# Fitting a nanobody to a DUF2931 family protein

A tryptophan on a helix, close to a loop bearing histidine, aspartate and proline, is the landmark of this site on a DUF2931 family protein from Mycobacteriaceae. Nothing here is measured: structures and outcomes alike come from a prediction model.

Target: MAFEKEGNNIDPEFPKLIDQYNKWRSIYSYAGQPAGDEPLWEHGRLHFRYGYPLEGWTAYIIEPKDNGYEVLRTTTERHSESSESLMAFFTNIEDAGKYIIWYTGDNLRTKCHLDPIEWVWADAGLDPRVRQISLDKFVSKFELKDDPNRYFVLQAGGVQPENHLLPLTYDELDTLLLGGMPASITSHLT

Starting nanobody: QVQLVESGGGVVQPGRSLRLSCAASGFTFSRYYMGWYRQAPGKQRELVARISYSGSITNYADSVKGRFTISRDNSKNTMYLQMNSLKPEDTAVYYCAAFDSGGRWGDVDHWGQGTQVTVSS

Backbone model:
Amino acid sequence: MAFEKEGNNIDPEFPKLIDQYNKWRSIYSYAGQPAGDEPLWEHGRLHFRYGYPLEGWTAYIIEPKDNGYEVLRTTTERHSESSESLMAFFTNIEDAGKYIIWYTGDNLRTKCHLDPIEWVWADAGLDPRVRQISLDKFVSKFELKDDPNRYFVLQAGGVQPENHLLPLTYDELDTLLLGGMPASITSHLT
Amino acid sequence: QVQLVESGGGVVQPGRSLRLSCAASGFTFSRYYMGWYRQAPGKQRELVARISYSGSITNYADSVKGRFTISRDNSKNTMYLQMNSLKPEDTAVYYCAAFDSGGRWGDVDHWGQGTQVTVSS
């Protein structure tokens, strides 16, 4: 399903994700860190570039599919050729968006010498509101127990920390990611 | 110049214990996440345990949880792996790793040379 059509075919959650990502670009600046580019629509895909155009830049890409959204990662680290790796498939764009925001915020956390939320979630295991289903040795599905049509599939086996994304709103995710950040950053956010 | 030097490997019987050490130099140790990886013959290198720079958060592979304990002493620039109740399947070369990214997709920035652990009767 192409999501770039005139009229009402654009999912209204994409502007919300773009706003959330731009908020985090501002948070990077408050932290004295180089921010990624503004999100870029290119050939029906939403690109989140980091470090462009310097050698070794990367991007996360959201690509609409018939019944959901793929999140891809690209890099130029191997022999100047870019390659795309499938990271996850989400049925819900807000969940795909939270995946992008989570990586963006955890990357900043490590630059601020804070423990990544990913590690907290890995230690916690499966969220009680989430069901994990093994699709293959290296492929797992995670769904909300009370809304099984809202799920995502990771190219990784077993319980994965991303399962904790499903029950969260963007605001709840922001609160977790901002935890422990210094006042020099958080004072700009009220 | 970054160096990670593992020690404490050896040959032990099943059920015994070993303690590995990783001495670090050439970087600000307290600002790095650390980990132990292992590689058995014919297999890919796998994460065994990792520890945050303060030591407040640890993660373990399921196969070692409850038997292995990772720790660090930032005043000595040293990371440890206490390996209890060793099994033949723990036989591998164990590598110290340092990285400044906490994400699963982050690359290891520095590797040690490895220390052999062999568990056999």

Numbering is sequential along each chain, not by an antibody scheme. Edited residues are always the binder's, and the partners they touch are the target's. Each mutant is built on and compared with the reference, the best design so far.

## Tyrosine 33 to phenylalanine, tyrosine 53 to tryptophan, glycine 102 to leucine

What happens when Tyr33 and Tyr53, hydrogen-bonded to the target backbone at Leu114 and His113 respectively, change along with Gly102, which grazes Thr110?

The edits are predicted to be neutral and are not kept. Both hydrogen bonds disappear, while Trp53 and Leu102 touch more of the target, so added packing may offset the loss.

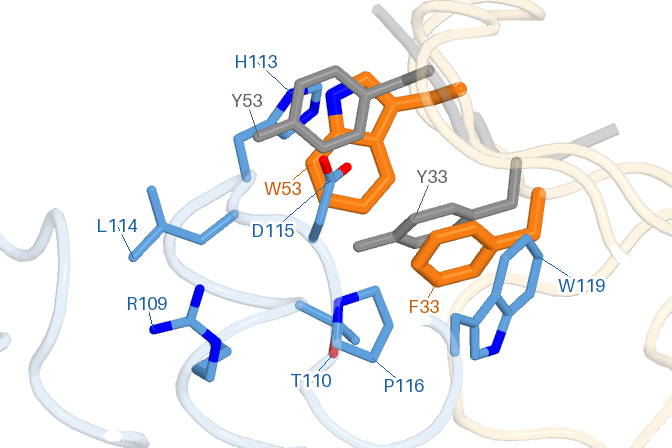
Tyrosine 33 to phenylalanine and tyrosine 53 to tryptophan near target His113 and Leu114, with old side chains gray, new ones orange and target residues blue. Only one of the repeated predictions is pictured each time, with dashes for its possible hydrogen bonds; the text follows the consensus of the predictions, so the two can differ.

## Serine 52 to threonine, tyrosine 53 to tryptophan, threonine 58 to alanine

In CDR2, Ser52 rests against target Trp119, Tyr53 bonds to His113 and Thr58 brushes Asp123. How do their replacements fare?

This mutant comes out ahead in the prediction and becomes the reference. The contacts stay the same, including the backbone hydrogen bond to His113, so they do not explain the gain.

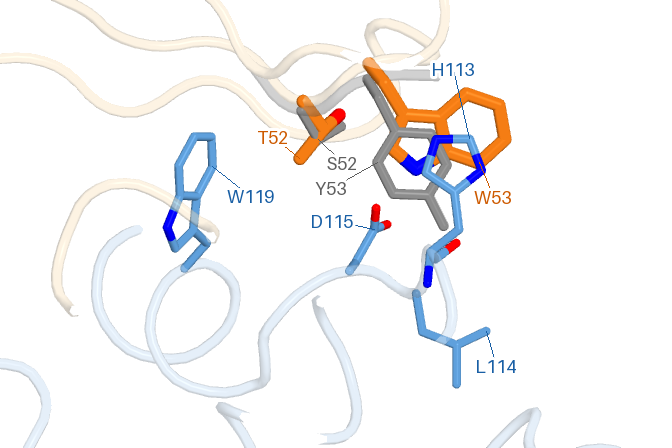
Tyrosine 53 to tryptophan and serine 52 to threonine, beside target His113 and Trp119.

## Arginine 50 to glutamine, tryptophan 53 to tyrosine, asparagine 59 to tyrosine

Arg50 forms a salt bridge with target Glu118, while Trp53 and Asn59 bond to the backbone of His113 and Trp119 respectively. What does exchanging them do?

It is predicted to be severely damaging, and no reliable pose emerges. Tyr53 already works in the starting design, so the likelier cause is losing the charge at 50 or the amide at 59.

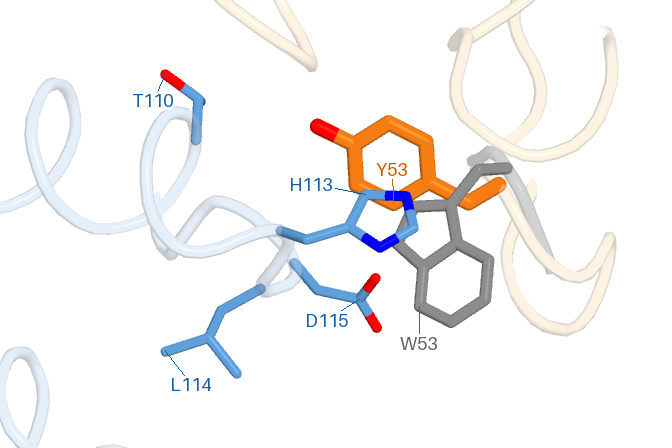
Tryptophan 53 to tyrosine, overlaid on the reference pose near target His113.

## Threonine 52 to leucine, serine 56 to phenylalanine, asparagine 59 to threonine

What if Thr52 and Asn59, both touching target Trp119, change together with Ser56, which hydrogen-bonds to Asp115?

The mutant falls far behind in the prediction and cannot be placed confidently. Phenylalanine lacks serine's hydroxyl, and the added bulk may crowd CDR2.

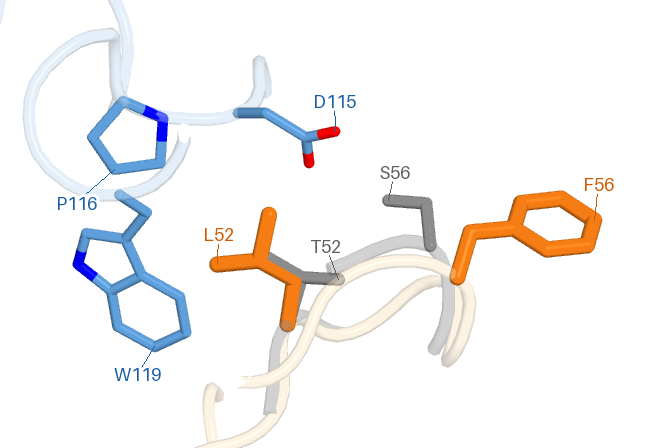
Serine 56 to phenylalanine and threonine 52 to leucine, overlaid on the reference pose by target Asp115 and Trp119.

## Serine 56 to glycine, alanine 58 to phenylalanine, phenylalanine 99 to tryptophan

Ser56 bonds to target Asp115, Ala58 skims Asp123 and Phe99 lies against Trp119. How does this combination compare?

It underperforms badly in silico, with no settled pose. The missing hydroxyl at 56 or the new ring at 58 could be responsible, but neither is tested alone.

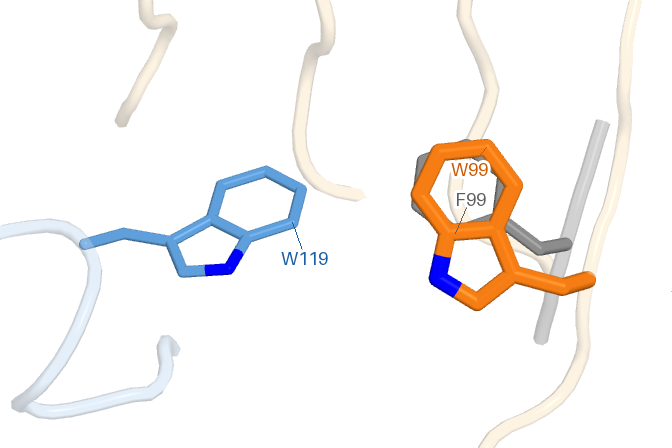
Phenylalanine 99 to tryptophan, beside target Trp119.

## Serine 30 to asparagine, threonine 52 to valine, isoleucine 57 to phenylalanine

Ser30 just reaches target His113, Thr52 meets Trp119, and Ile57 covers Asp115, Trp119 and Val120. What follows from editing them?

This is expected to be a much weaker binder, and its placement is uncertain. Valine removes a hydroxyl, and a rigid ring at 57 may fit poorly against the helix.

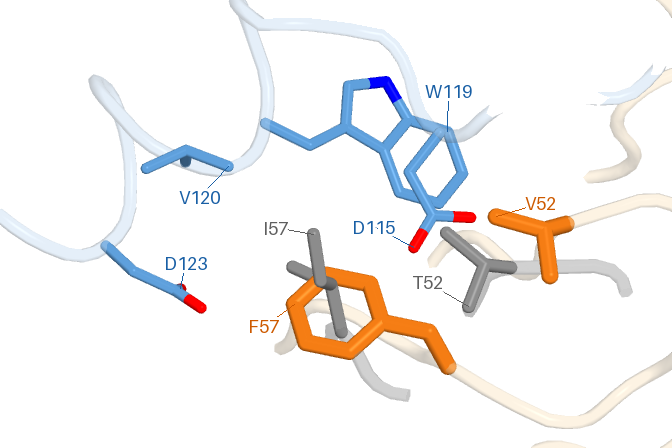
Isoleucine 57 to phenylalanine and threonine 52 to valine, near target Trp119 and Val120.

## Serine 54 to isoleucine, isoleucine 57 to leucine, glycine 103 to leucine

Ser54 and Gly103 have no lasting partners, whereas Ile57 spans target Asp115, Trp119 and Val120. What do these aliphatic replacements bring?

They are predicted to be beneficial, and all are carried forward. Leu57 keeps the same partners, Leu103 reaches target Tyr103, Asp106, Asn107 and Thr110, and binder Trp105 picks up Met87. Broader CDR3 packing plausibly contributes.

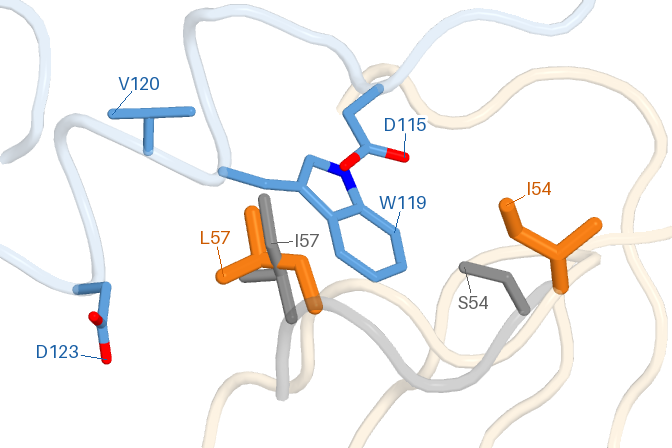
Isoleucine 57 to leucine and serine 54 to isoleucine, with target Asp115, Trp119 and Val120.

## Tyrosine 33 to leucine, threonine 52 to isoleucine, leucine 57 to tyrosine

All three positions touch target Trp119, and Tyr33 also meets Thr110, Leu114 and Pro116. How does reshaping this cluster turn out?

It is predicted to be strongly deleterious, leaving no dependable pose. Removing a ring at 33 while enlarging 52 and 57 probably spoils the fit around Trp119.

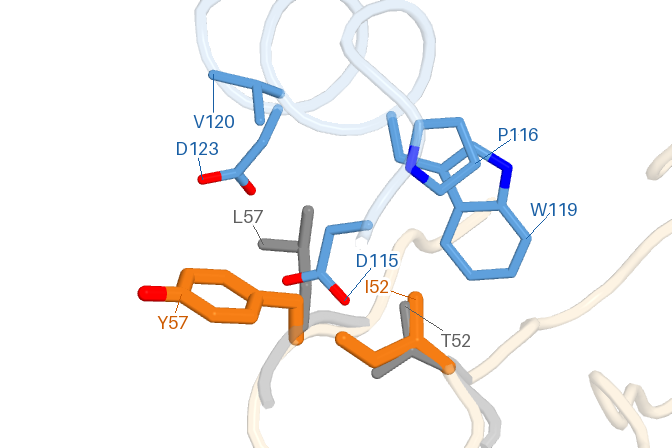
Leucine 57 to tyrosine and threonine 52 to isoleucine, overlaid on the reference pose around target Trp119.

## Tyrosine 33 to glutamine, isoleucine 51 to methionine, tryptophan 105 to isoleucine

Tyr33 sits against target Thr110, Pro116 and Trp119, and Ile51 grazes Trp119. Trp105 bonds to Tyr60 and touches Arg73, Met87 and Tyr103. What happens without them?

The mutant comes out far behind in the prediction, with its position unresolved. Losing two broad aromatic surfaces is a plausible cause.

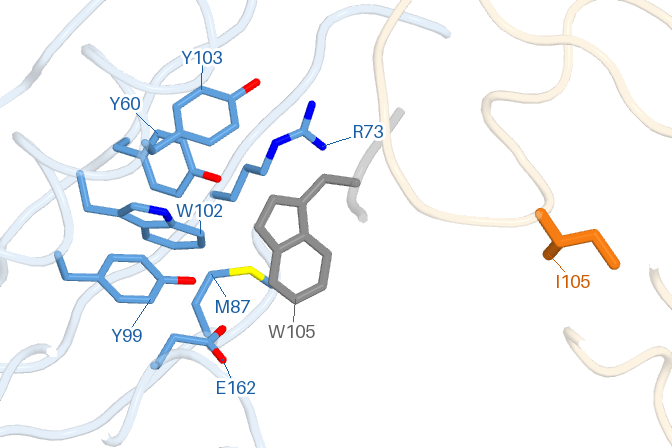
Tryptophan 105 to isoleucine, overlaid on the reference pose among target Tyr60, Arg73, Met87 and Tyr103.

## Arginine 50 to methionine, threonine 52 to arginine, serine 56 to glutamate

In this reference, Arg50 and Thr52 lean on target Trp119, and Ser56 bonds to Asp115. What does rearranging charge here do?

A far weaker binder is expected, and the model finds no convincing pose. Glu56 may repel Asp115, and arginine may be too long for position 52.

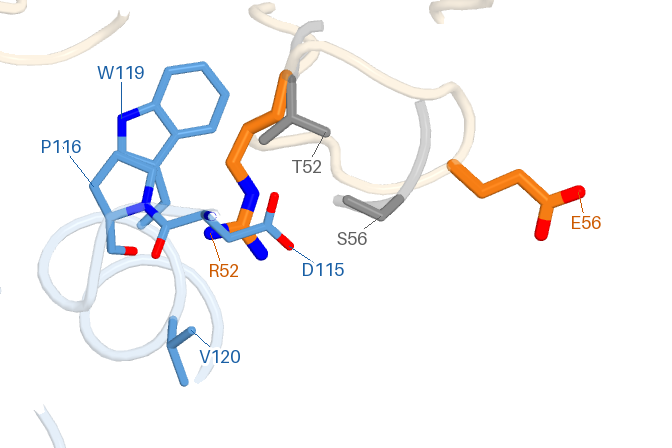
Threonine 52 to arginine and serine 56 to glutamate, overlaid on the reference pose near target Asp115 and Trp119.

## Tyrosine 33 to alanine, serine 101 to glycine, arginine 104 to asparagine

Tyr33 covers target Thr110, Pro116 and Trp119, Ser101 brushes Thr110, and Arg104 forms salt bridges with Glu118 and Glu162. How do smaller residues compare?

They underperform by a wide margin in silico. The pose shifts: Ala33 retains only Trp119, Asn104 merely grazes Arg73, and binder Phe99 leaves Trp119. New contacts, including a Gly101 backbone bond to Thr110 and a restored Arg50 bridge to Glu118, apparently cannot make up for the lost packing and charge pairing.

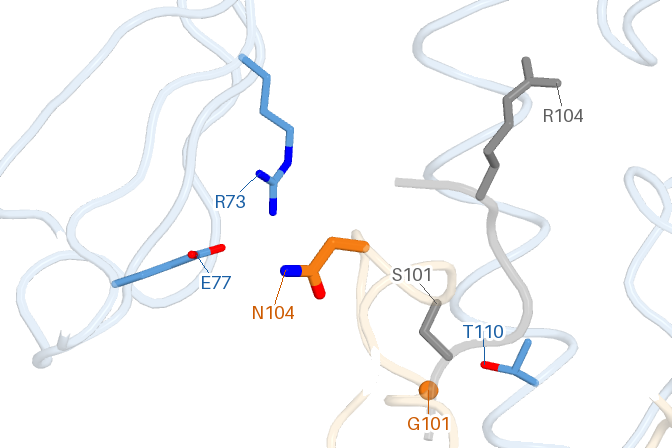
Arginine 104 to asparagine and serine 101 to glycine near target Arg73 and Thr110, with the reference overlaid on the new pose.

## Tyrosine 33 to phenylalanine, phenylalanine 99 to tryptophan, glycine 102 to leucine

Tyr33 bonds to target Leu114 and, like Phe99, lies against Trp119, to which the Gly102 backbone now hydrogen-bonds. What comes of changing them?

The mutant outperforms the reference in silico and replaces it. Phe33 and Trp99 preserve the ring contacts, though both hydrogen bonds go. Leu102 covers Asp106, Thr110 and Pro116, while binder Leu103 loses most of its partners and Arg50 regains Glu118. Closer nonpolar packing may explain the gain. The edits at 33 and 102 also appear in the neutral first mutant, but the backgrounds differ, so Trp99 cannot take sole credit.

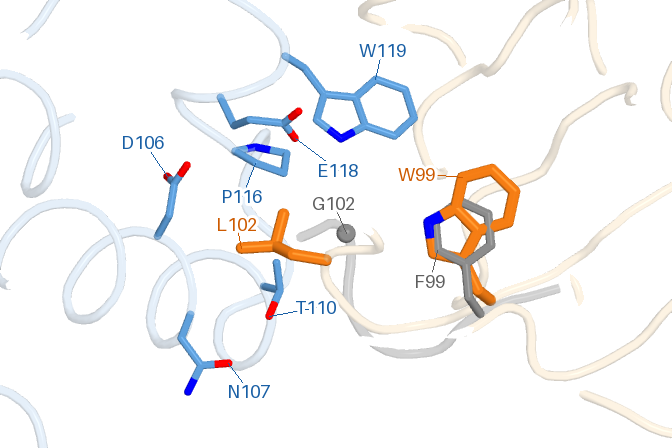
Glycine 102 to leucine and phenylalanine 99 to tryptophan, with target Asp106, Thr110, Pro116 and Trp119.

## Arginine 31 to aspartate, phenylalanine 33 to isoleucine, threonine 52 to serine

Arg31 hydrogen-bonds to target His113, while Phe33 and Thr52 both touch Trp119. Where do these edits leave the design?

They are predicted to be highly damaging, and no trustworthy pose remains. Ser52 is accommodated in the starting design, which points toward the charge reversal at 31 or the missing ring at 33.

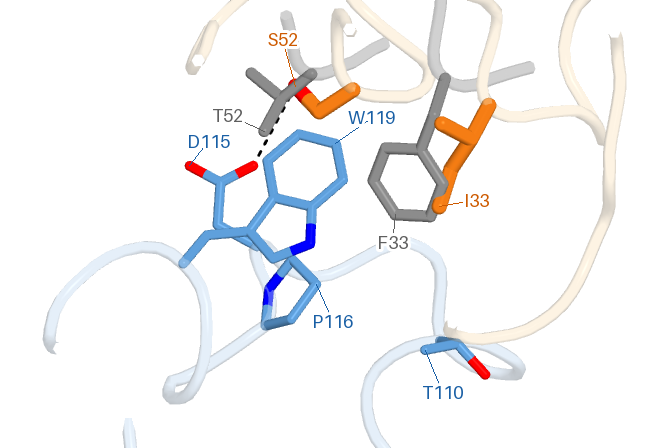
Phenylalanine 33 to isoleucine and threonine 52 to serine, near target Pro116 and Trp119.

## Phenylalanine 33 to tyrosine, leucine 102 to tyrosine, arginine 104 to tyrosine

Phe33 and Leu102 share target Thr110 and Pro116, and Arg104 pairs with Glu118 and Glu162. What do three tyrosines do here?

They put the mutant far behind in the prediction, without a clear pose. Earlier references carry Tyr33, so lost salt bridges or crowding at 102 seem likelier causes.

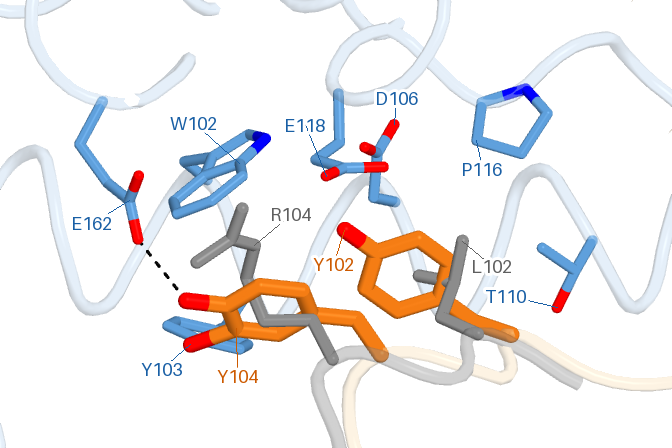
Leucine 102 to tyrosine and arginine 104 to tyrosine, near target Thr110, Glu118 and Glu162.

## Arginine 50 to methionine, threonine 52 to tyrosine, leucine 57 to phenylalanine

What results from replacing three neighbours of target Trp119, among them Arg50 with its bridge to Glu118?

The set is predicted to be sharply deleterious, and its docking is uncertain. Methionine cannot form the bridge, and two new rings may overfill the space beside Trp119.

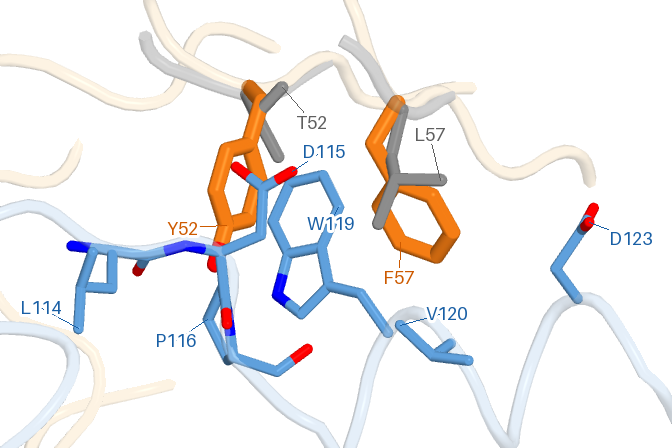
Leucine 57 to phenylalanine and threonine 52 to tyrosine, overlaid on the reference pose by target Asp115, Trp119 and Val120.

## The edits carried forward

The best design carries Phe33, Thr52, Trp53, Ile54, Leu57, Ala58, Trp99, Leu102 and Leu103. It far outperforms the start in silico, and its interface is modelled with moderate confidence.

Final nanobody: QVQLVESGGGVVQPGRSLRLSCAASGFTFSRYFMGWYRQAPGKQRELVARITWIGSLANYADSVKGRFTISRDNSKNTMYLQMNSLKPEDTAVYYCAAWDSLLRWGDVDHWGQGTQVTVSS

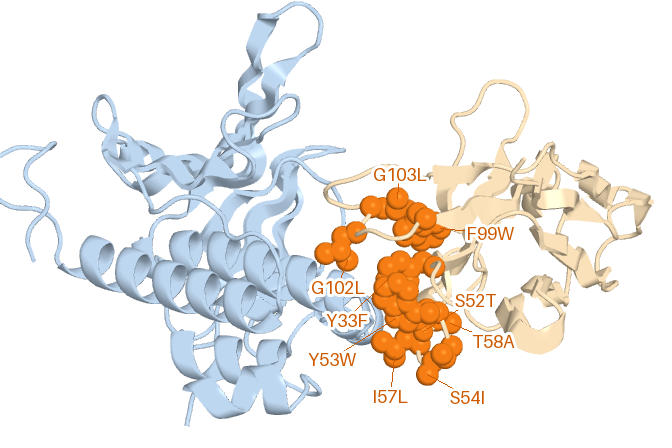
The final complex, with the target pale blue, the binder pale orange and side chains that differ from the start as orange spheres.

What does this target want from a binder?

The predictions favor enclosing target Trp119 with aromatic rings at binder positions 33 and 99, a small hydroxyl-bearing residue at 52 and a branched aliphatic one at 57. Binder Trp53 and Leu102 extend the packing over Thr110, and Trp105 meets target Tyr60, Trp102 and Tyr103.

Around this core, they favor arginines at 50 and 104 facing the target's glutamates, with hydrogen bonds from binder Arg31 to His113, Ser56 to Asp115 and Asn59 to the Trp119 backbone.

They disfavor combinations that put bulk at 52, a ring at 57 or a nonaromatic residue at 33, or that remove those polar partners. Since every mutant changes three residues, each single-position preference remains an inference.